User: The target is a histidine kinase/HSP90-like ATPase domain-containing protein from an Acidimicrobiaceae bacterium.

Target sequence: MMSPPPTAAVPDEAVVVSVPADPAYFRVLRLTAAVVAGELLDVEAVEDAQIGVEEAASILLDAGPTGRVEAAFWCSNERLCVRLYSETGPVADAADDFRRTILSAVVDSVAIDHDAGATTVEFDKSA

Starting binder: GKKYLVKLPAGKKEFLFYIAEEDALELVKMNPKAKLDENNTVTVNVEDLSYEDVLLILAAISKHPEYVGLSEKEMKELIAPLIANLKKEFRKRQ

Here is the predicted structure of the unmutated complex.
Amino acid sequence: MMSPPPTAAVPDEAVVVSVPADPAYFRVLRLTAAVVAGELLDVEAVEDAQIGVEEAASILLDAGPTGRVEAAFWCSNERLCVRLYSETGPVADAADDFRRTILSAVVDSVAIDHDAGATTVEFDKSA
Amino acid sequence: GKKYLVKLPAGKKEFLFYIAEEDALELVKMNPKAKLDENNTVTVNVEDLSYEDVLLILAAISKHPEYVGLSEKEMKELIAPLIANLKKEFRKRQ
Repeated sequence: MMSPPPTAAVPDEAVVVSVPADPAYFRVLRLTAAVVAGELLDVEAVEDAQIGVEEAASILLDAGPTGRVEAAFWCSNERLCVRLYSETGPVADAADDFRRTILSAVVDSVAIDHDAGATTVEFDKSA
Repeated sequence: GKKYLVKLPAGKKEFLFYIAEEDALELVKMNPKAKLDENNTVTVNVEDLSYEDVLLILAAISKHPEYVGLSEKEMKELIAPLIANLKKEFRKRQ
């Protein structure tokens, strides 16, 4: 029996950002990912993480957000870790399948949860 | 239904994917350089695809019956050229 995907606790040192649920602000999220990744990730890995942020934020948009996008960025175990969250209401599935495929192709692990009227997307990327 | 293909020439190579009719027609509508021929094949050079065009093609592949039995590894290998193109188009937006 496969275990559910892990959900990481957001540490106190995480850089936390809140933006409107609007693609115009996703650049803030992408830039924050690059800054937090710092010297941990090379240029290619930073680009991969930024695509990951773009697609993760798009999952939130597709889910029909009723609030802001809340994002957390930190490094742990030589990995950039990212968590995006928004209240979205109930979600019809299927649209996630191709974005999940993109995420899995550019980052290391991916967890998407549509529980209790919220959507959470988590991923990490190693050097 | 009818089988449609998207053909993506890339220099000396080309990539072919099965897609549904509705996705082929949407690609032609979205991209003026995408041309549908009498053999139900939409042709558009990889260099002429936007980020959004690549997303449409990836979505079309992910749901197409010809690919439903692929493992995660096999799917990643299949779409690798499209992921490469997605990264290239992403860089243009930077």

Model: All structures here are computed rather than measured, as is every judgment of whether binding rises, falls or holds.

User: Is aspartate in place of the binder's Lys76 a downgrade from the starting design, our template?

Model: Yes, a predicted downgrade. Lys76, in the third helix, lies against the target's Ser104 and hydrogen-bonds to its backbone. Aspartate keeps no steady contact, probably because it is too short and cannot donate that bond.

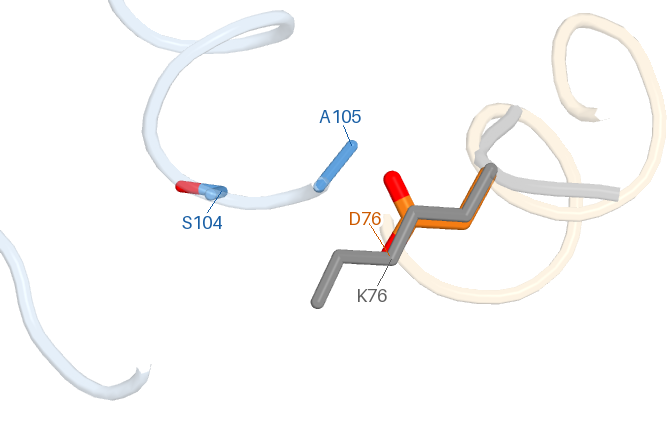
Aspartate in place of Lys76 near Ser104 and Ala105, with the old side chain gray, the new one orange and target residues blue. The close-ups each come from a single predicted structure, whose polar contacts are dashed; a bond that most other predictions lack is treated as absent in the text.

User: Is the binder worse with phenylalanine in place of Ile83?

Model: Yes, it is predicted to be far worse. Ile83, also in the third helix, nestles against the target's Ile102 and Ala105. With phenylalanine, the binder cannot be placed reliably on the target. The ring may be too bulky for this hydrophobic spot.

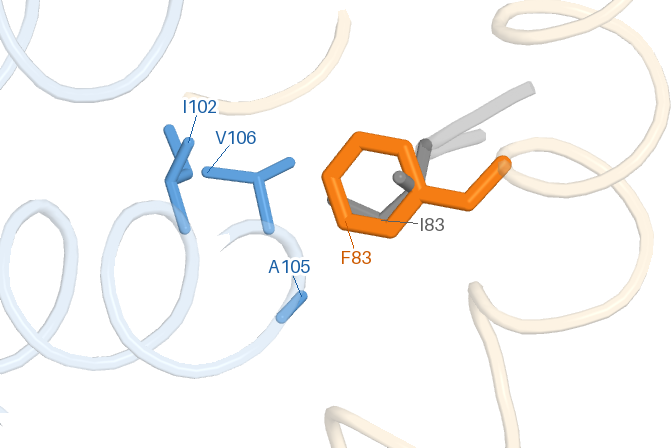
Phenylalanine in place of Ile83, beside the target's Ile102, Ala105 and Val106.

User: Would glutamate in place of Arg93 hurt the binder's grip?

Model: Yes, it is expected to weaken binding greatly. Arg93, at the end of the third helix, only grazes the target's Glu54, whereas glutamate forms a salt bridge with the target's Arg30. That new pairing leaves the loss unexplained, though added negative charge may suit this largely acidic site poorly.

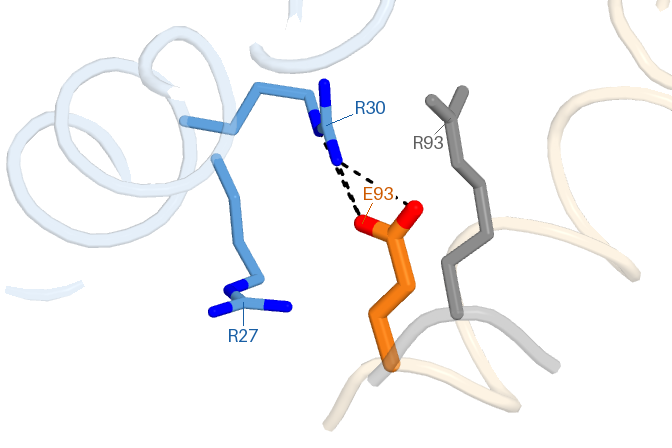
Glutamate in place of Arg93 near the target's Arg27 and Arg30, with the old binder superimposed on the new pose.

User: What does isoleucine in place of Leu55 do to binding?

Model: Predicted binding is about unchanged. Leu55, in the binder's second helix, brushes the target's Glu55, Phe98, Arg99 and Ile102. Isoleucine settles against Phe98, and its similar size and hydrophobicity probably make the two interchangeable. The template keeps leucine.

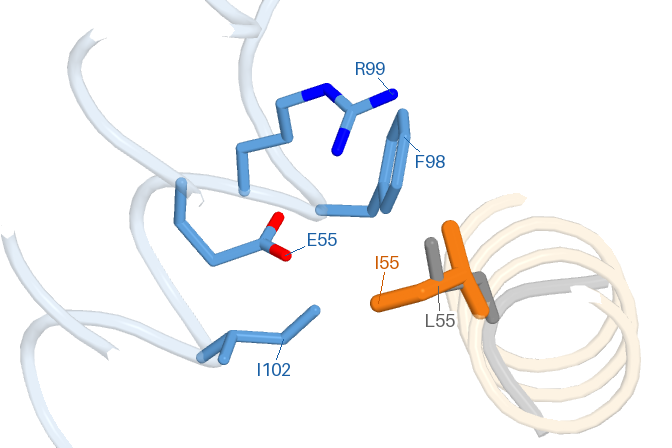
Isoleucine in place of Leu55, among the target's Glu55, Phe98, Arg99 and Ile102.

User: Would tyrosine in place of Leu55 be a gain or a loss?

Model: A large predicted loss. Where leucine touches lightly, tyrosine hydrogen-bonds to the target's Glu55 and Arg99 and presses against Glu55, Phe98 and Ile102. The binder's Lys76 also reaches the target's Ala105, but Ile83 loses its hold on Ile102. The big ring may make its own contacts at the expense of the surrounding fit.

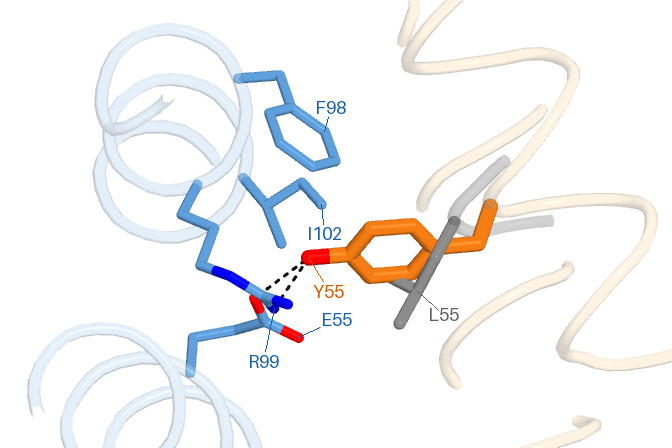
Tyrosine in place of Leu55, among the target's Glu55, Phe98, Arg99 and Ile102.

User: Should glutamate in place of Leu55 count as a downgrade?

Model: No, it is predicted to be essentially a lateral move. Glutamate trades leucine's light contacts for packing with the target's Phe98 and a salt bridge to Arg99, but sits near the like charge of the target's Glu55. Attraction and repulsion may cancel, and size seems to matter more here than polarity. Leucine stays.

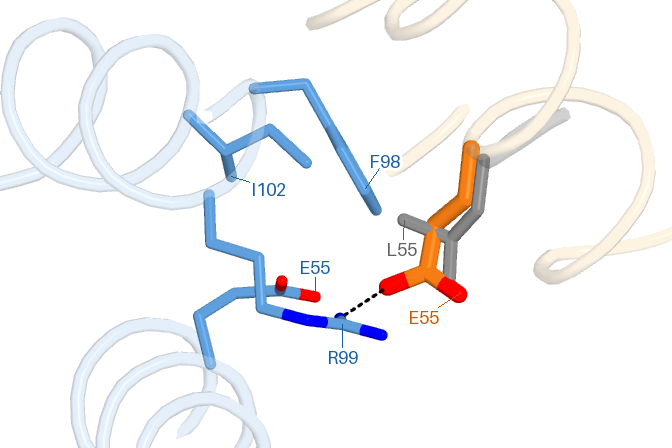
Glutamate in place of Leu55, among the target's Glu55, Phe98, Arg99 and Ile102.

User: Is binding worse with glycine in place of Arg91?

Model: Yes, far worse in the prediction. Arg91, in the third helix, rests along the target's Glu47 and forms a salt bridge with it. The glycine variant has no dependable binding position. Glycine removes the charged side chain and tends to loosen helices, and either effect could contribute.

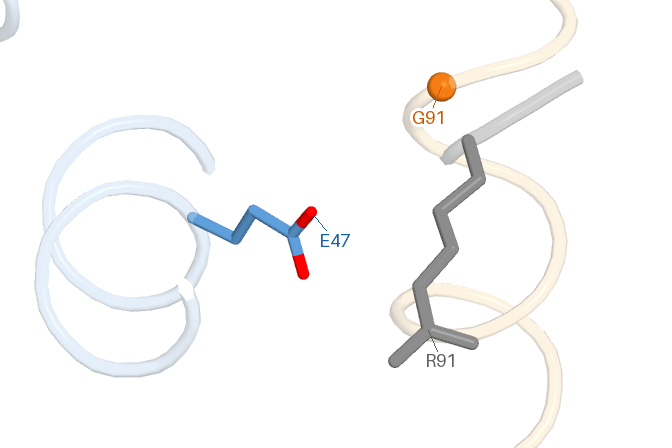
Glycine in place of Arg91, opposite the target's Glu47.

User: Would lysine in place of the binder's Tyr51 hurt its grip?

Model: Yes, the modelled grip weakens sharply. Tyr51, in the second helix, hydrogen-bonds to the target's Glu55. Lysine might seem a natural partner for that acid, yet no convincing complex emerges. Tyrosine's rigid ring may position the bond in a way a flexible chain cannot.

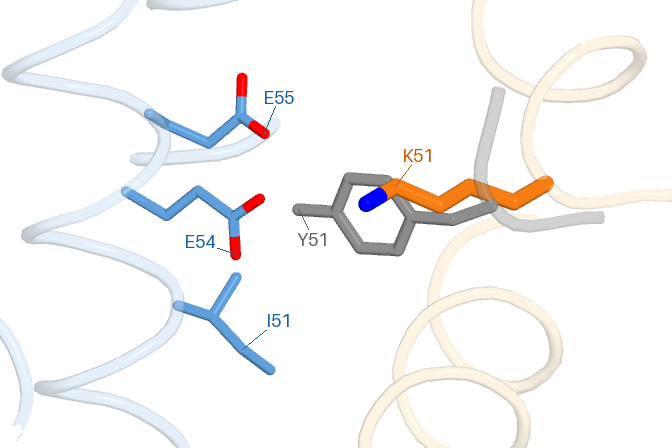
Lysine in place of Tyr51, near the target's Ile51, Glu54 and Glu55.

User: What is the consequence of threonine in place of Ala59?

Model: Predicted binding becomes much weaker. Ala59, in the second helix, sits against the target's Phe98, and with threonine the binder's placement becomes uncertain. There may be too little room for a branched, polar side chain beside that ring.

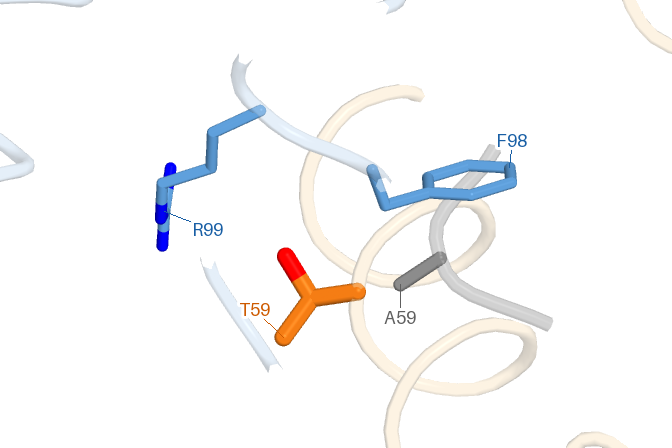
Threonine in place of Ala59, near the target's Phe98 and Arg99.

User: Is valine in place of Gln94 a gain or a loss?

Model: A computed loss. Gln94, the binder's terminal residue just beyond the third helix, skims the target's Arg30 and Gln50. Valine makes no lasting contact. A short, nonpolar side chain probably offers these polar neighbors little, although the lost contacts are faint.

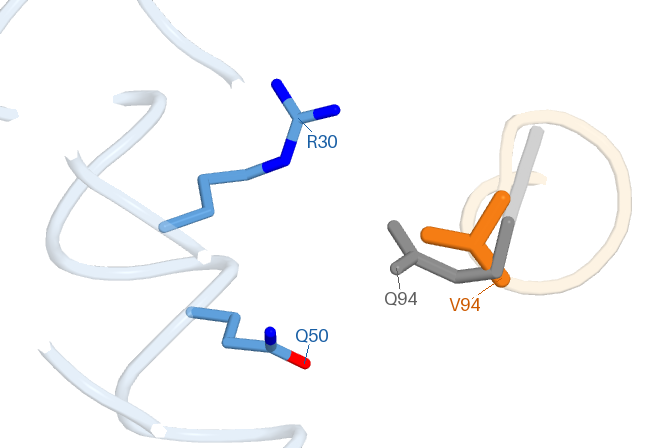
Valine in place of Gln94, near the target's Arg30 and Gln50.

User: Would tryptophan in place of Ile83 be a downgrade from the template?

Model: Yes, a large predicted downgrade. Isoleucine's fit against the target's Ile102 and Ala105 gives way to a complex that cannot be modelled with confidence. Phenylalanine fares the same way, which suggests that this spot needs a compact side chain and that hydrophobicity alone is insufficient.

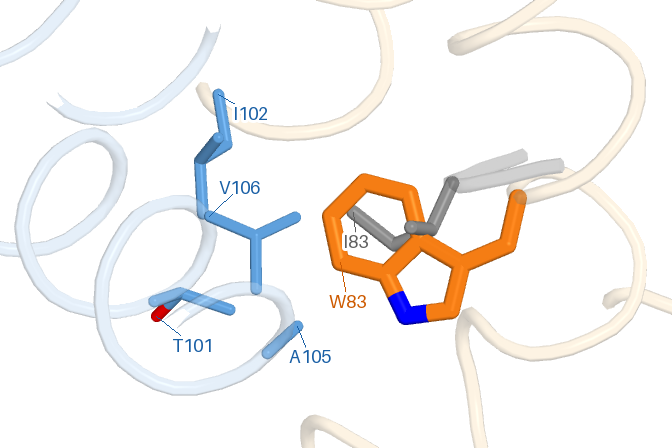
Tryptophan in place of Ile83, beside the target's Thr101, Ile102, Ala105 and Val106.

User: Is the variant with tyrosine in place of Phe90 worse at binding?

Model: Yes, it is predicted to be much worse. Both rings lie against the target's Arg30, Gln50 and Ile51 from the third helix, so the contacts do not explain the drop. One possibility is that the added hydroxyl is partly buried without a hydrogen-bonding partner.

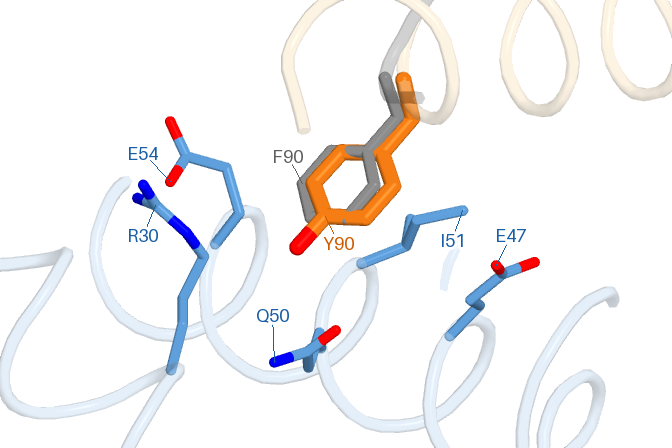
Tyrosine in place of Phe90, among the target's Arg30, Glu47, Gln50, Ile51 and Glu54.

User: Would isoleucine in place of Lys3 hurt the binder's hold?

Model: No, it is predicted to improve it, and this variant becomes the template. Position 3 is in the first strand, where neither residue steadily touches the target. New packing appears elsewhere: the binder's Leu58 meets the target's Phe98, Ile79 meets Thr101, and Leu86 meets Ile51. The effect is presumably indirect. Isoleucine favors strands and may steady the fold that supports the binding helices.

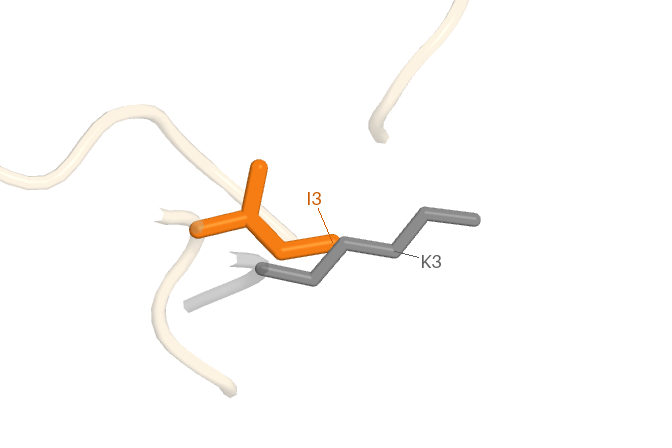
Isoleucine in place of Lys3, with the old binder superimposed on the new pose and no target residue close enough to draw.

User: How does asparagine in place of Leu86 affect binding?

Model: Computed binding becomes far weaker. Leu86, in the third helix, spans the target's Ile51 and Ile102. Asparagine holds neither, and the binder shifts. Its Ser62, Ile79 and Ile83 pick up the target's Asp97, Ala105 and Val106, respectively. However, Tyr51 loses its hydrogen bond to Glu55, Ile83 leaves Ala105, and Phe90 leaves Arg30. Leucine appears to be a hydrophobic anchor that a polar amide cannot replace.

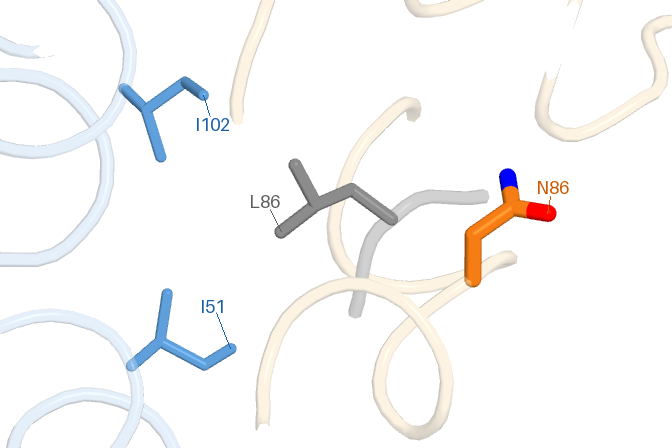
Asparagine in place of Leu86, near the target's Ile51 and Ile102.

User: Would histidine in place of Ser62 be a gain or a loss?

Model: A predicted gain, so it joins Ile3 in the template. Before this step, Ser62 in the second helix only just reaches the target's Asp97 and Phe98. Histidine lies against both and hydrogen-bonds to Thr101. Its polar ring probably fills space that serine leaves open, on a patch that is part polar and part aromatic.

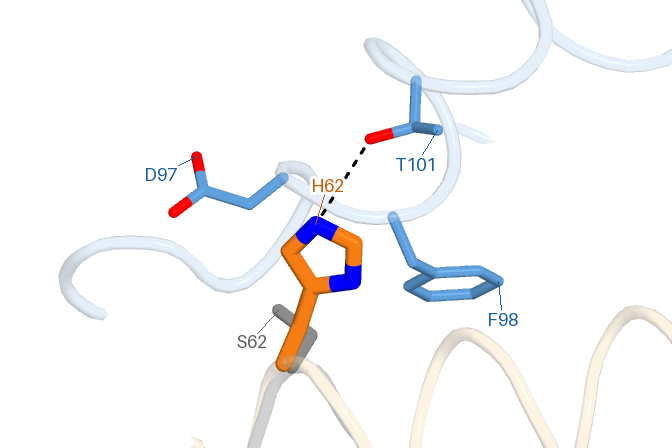
Histidine in place of Ser62, beside the target's Asp97, Phe98 and Thr101.

User: Is tyrosine in place of His62 a downgrade?

Model: No, the prediction is about level, and histidine stays. Tyrosine keeps the contacts with the target's Asp97 and Phe98 and the hydrogen bond to Thr101. It also leans on Thr101, while the binder's Lys87 gains contact with the target's Val106, without clear benefit. Either hydrogen-bonding ring seems to serve.

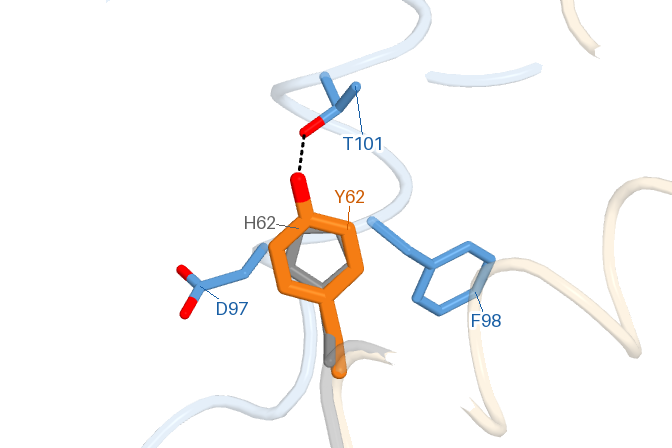
Tyrosine in place of His62, beside the target's Asp97, Phe98 and Thr101.

User: Which design is best overall?

Model: The one with isoleucine in place of Lys3 and histidine in place of Ser62. Its interface is modelled with confidence, and it is predicted to bind far better than the start.

Final binder: GKIYLVKLPAGKKEFLFYIAEEDALELVKMNPKAKLDENNTVTVNVEDLSYEDVLLILAAIHKHPEYVGLSEKEMKELIAPLIANLKKEFRKRQ

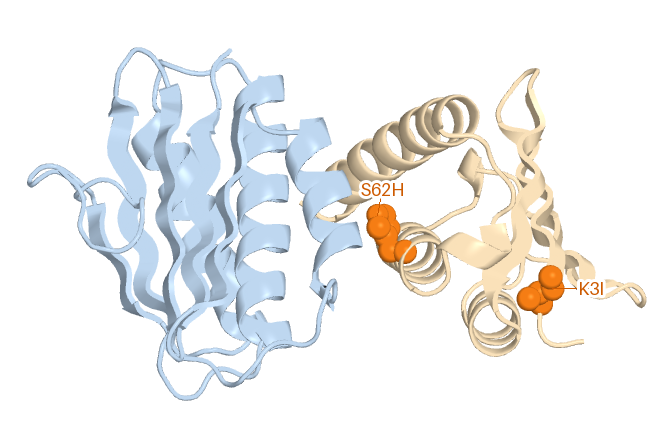
The final complex, with the target pale blue, the binder pale orange and the side chains that differ from the start as orange spheres.

User: What does this target want from a binder?

Model: The predictions favor a closely fitted hydrophobic center, presented by the binder's second and third helices. Leu55, Leu58 and a small Ala59 surround the target's Phe98. Ile83 covers the target's Ile102 and Ala105, Leu86 bridges Ile51 and Ile102, Ile79 meets Thr101, and Phe90 rests against Arg30, Gln50 and Ile51.

Around that center, they favor matched polar partners. The binder's Lys87 and Arg91 pair with the target's Asp48 and Glu47, while Tyr51 hydrogen-bonds to Glu55 and Gln94 to Gln50. Position 62 suits a ring that can hydrogen-bond to Thr101, and isoleucine at position 3 helps from a distance.

On the binder, the predictions argue against aromatic bulk at 55 or 83, threonine at 59, asparagine at 86, a hydroxyl at 90, and acids at 76 or 93. They also disfavor giving up Tyr51, Arg91 or Gln94, at least for the replacements tried. A new hydrogen bond or salt bridge does not by itself mean better predicted binding.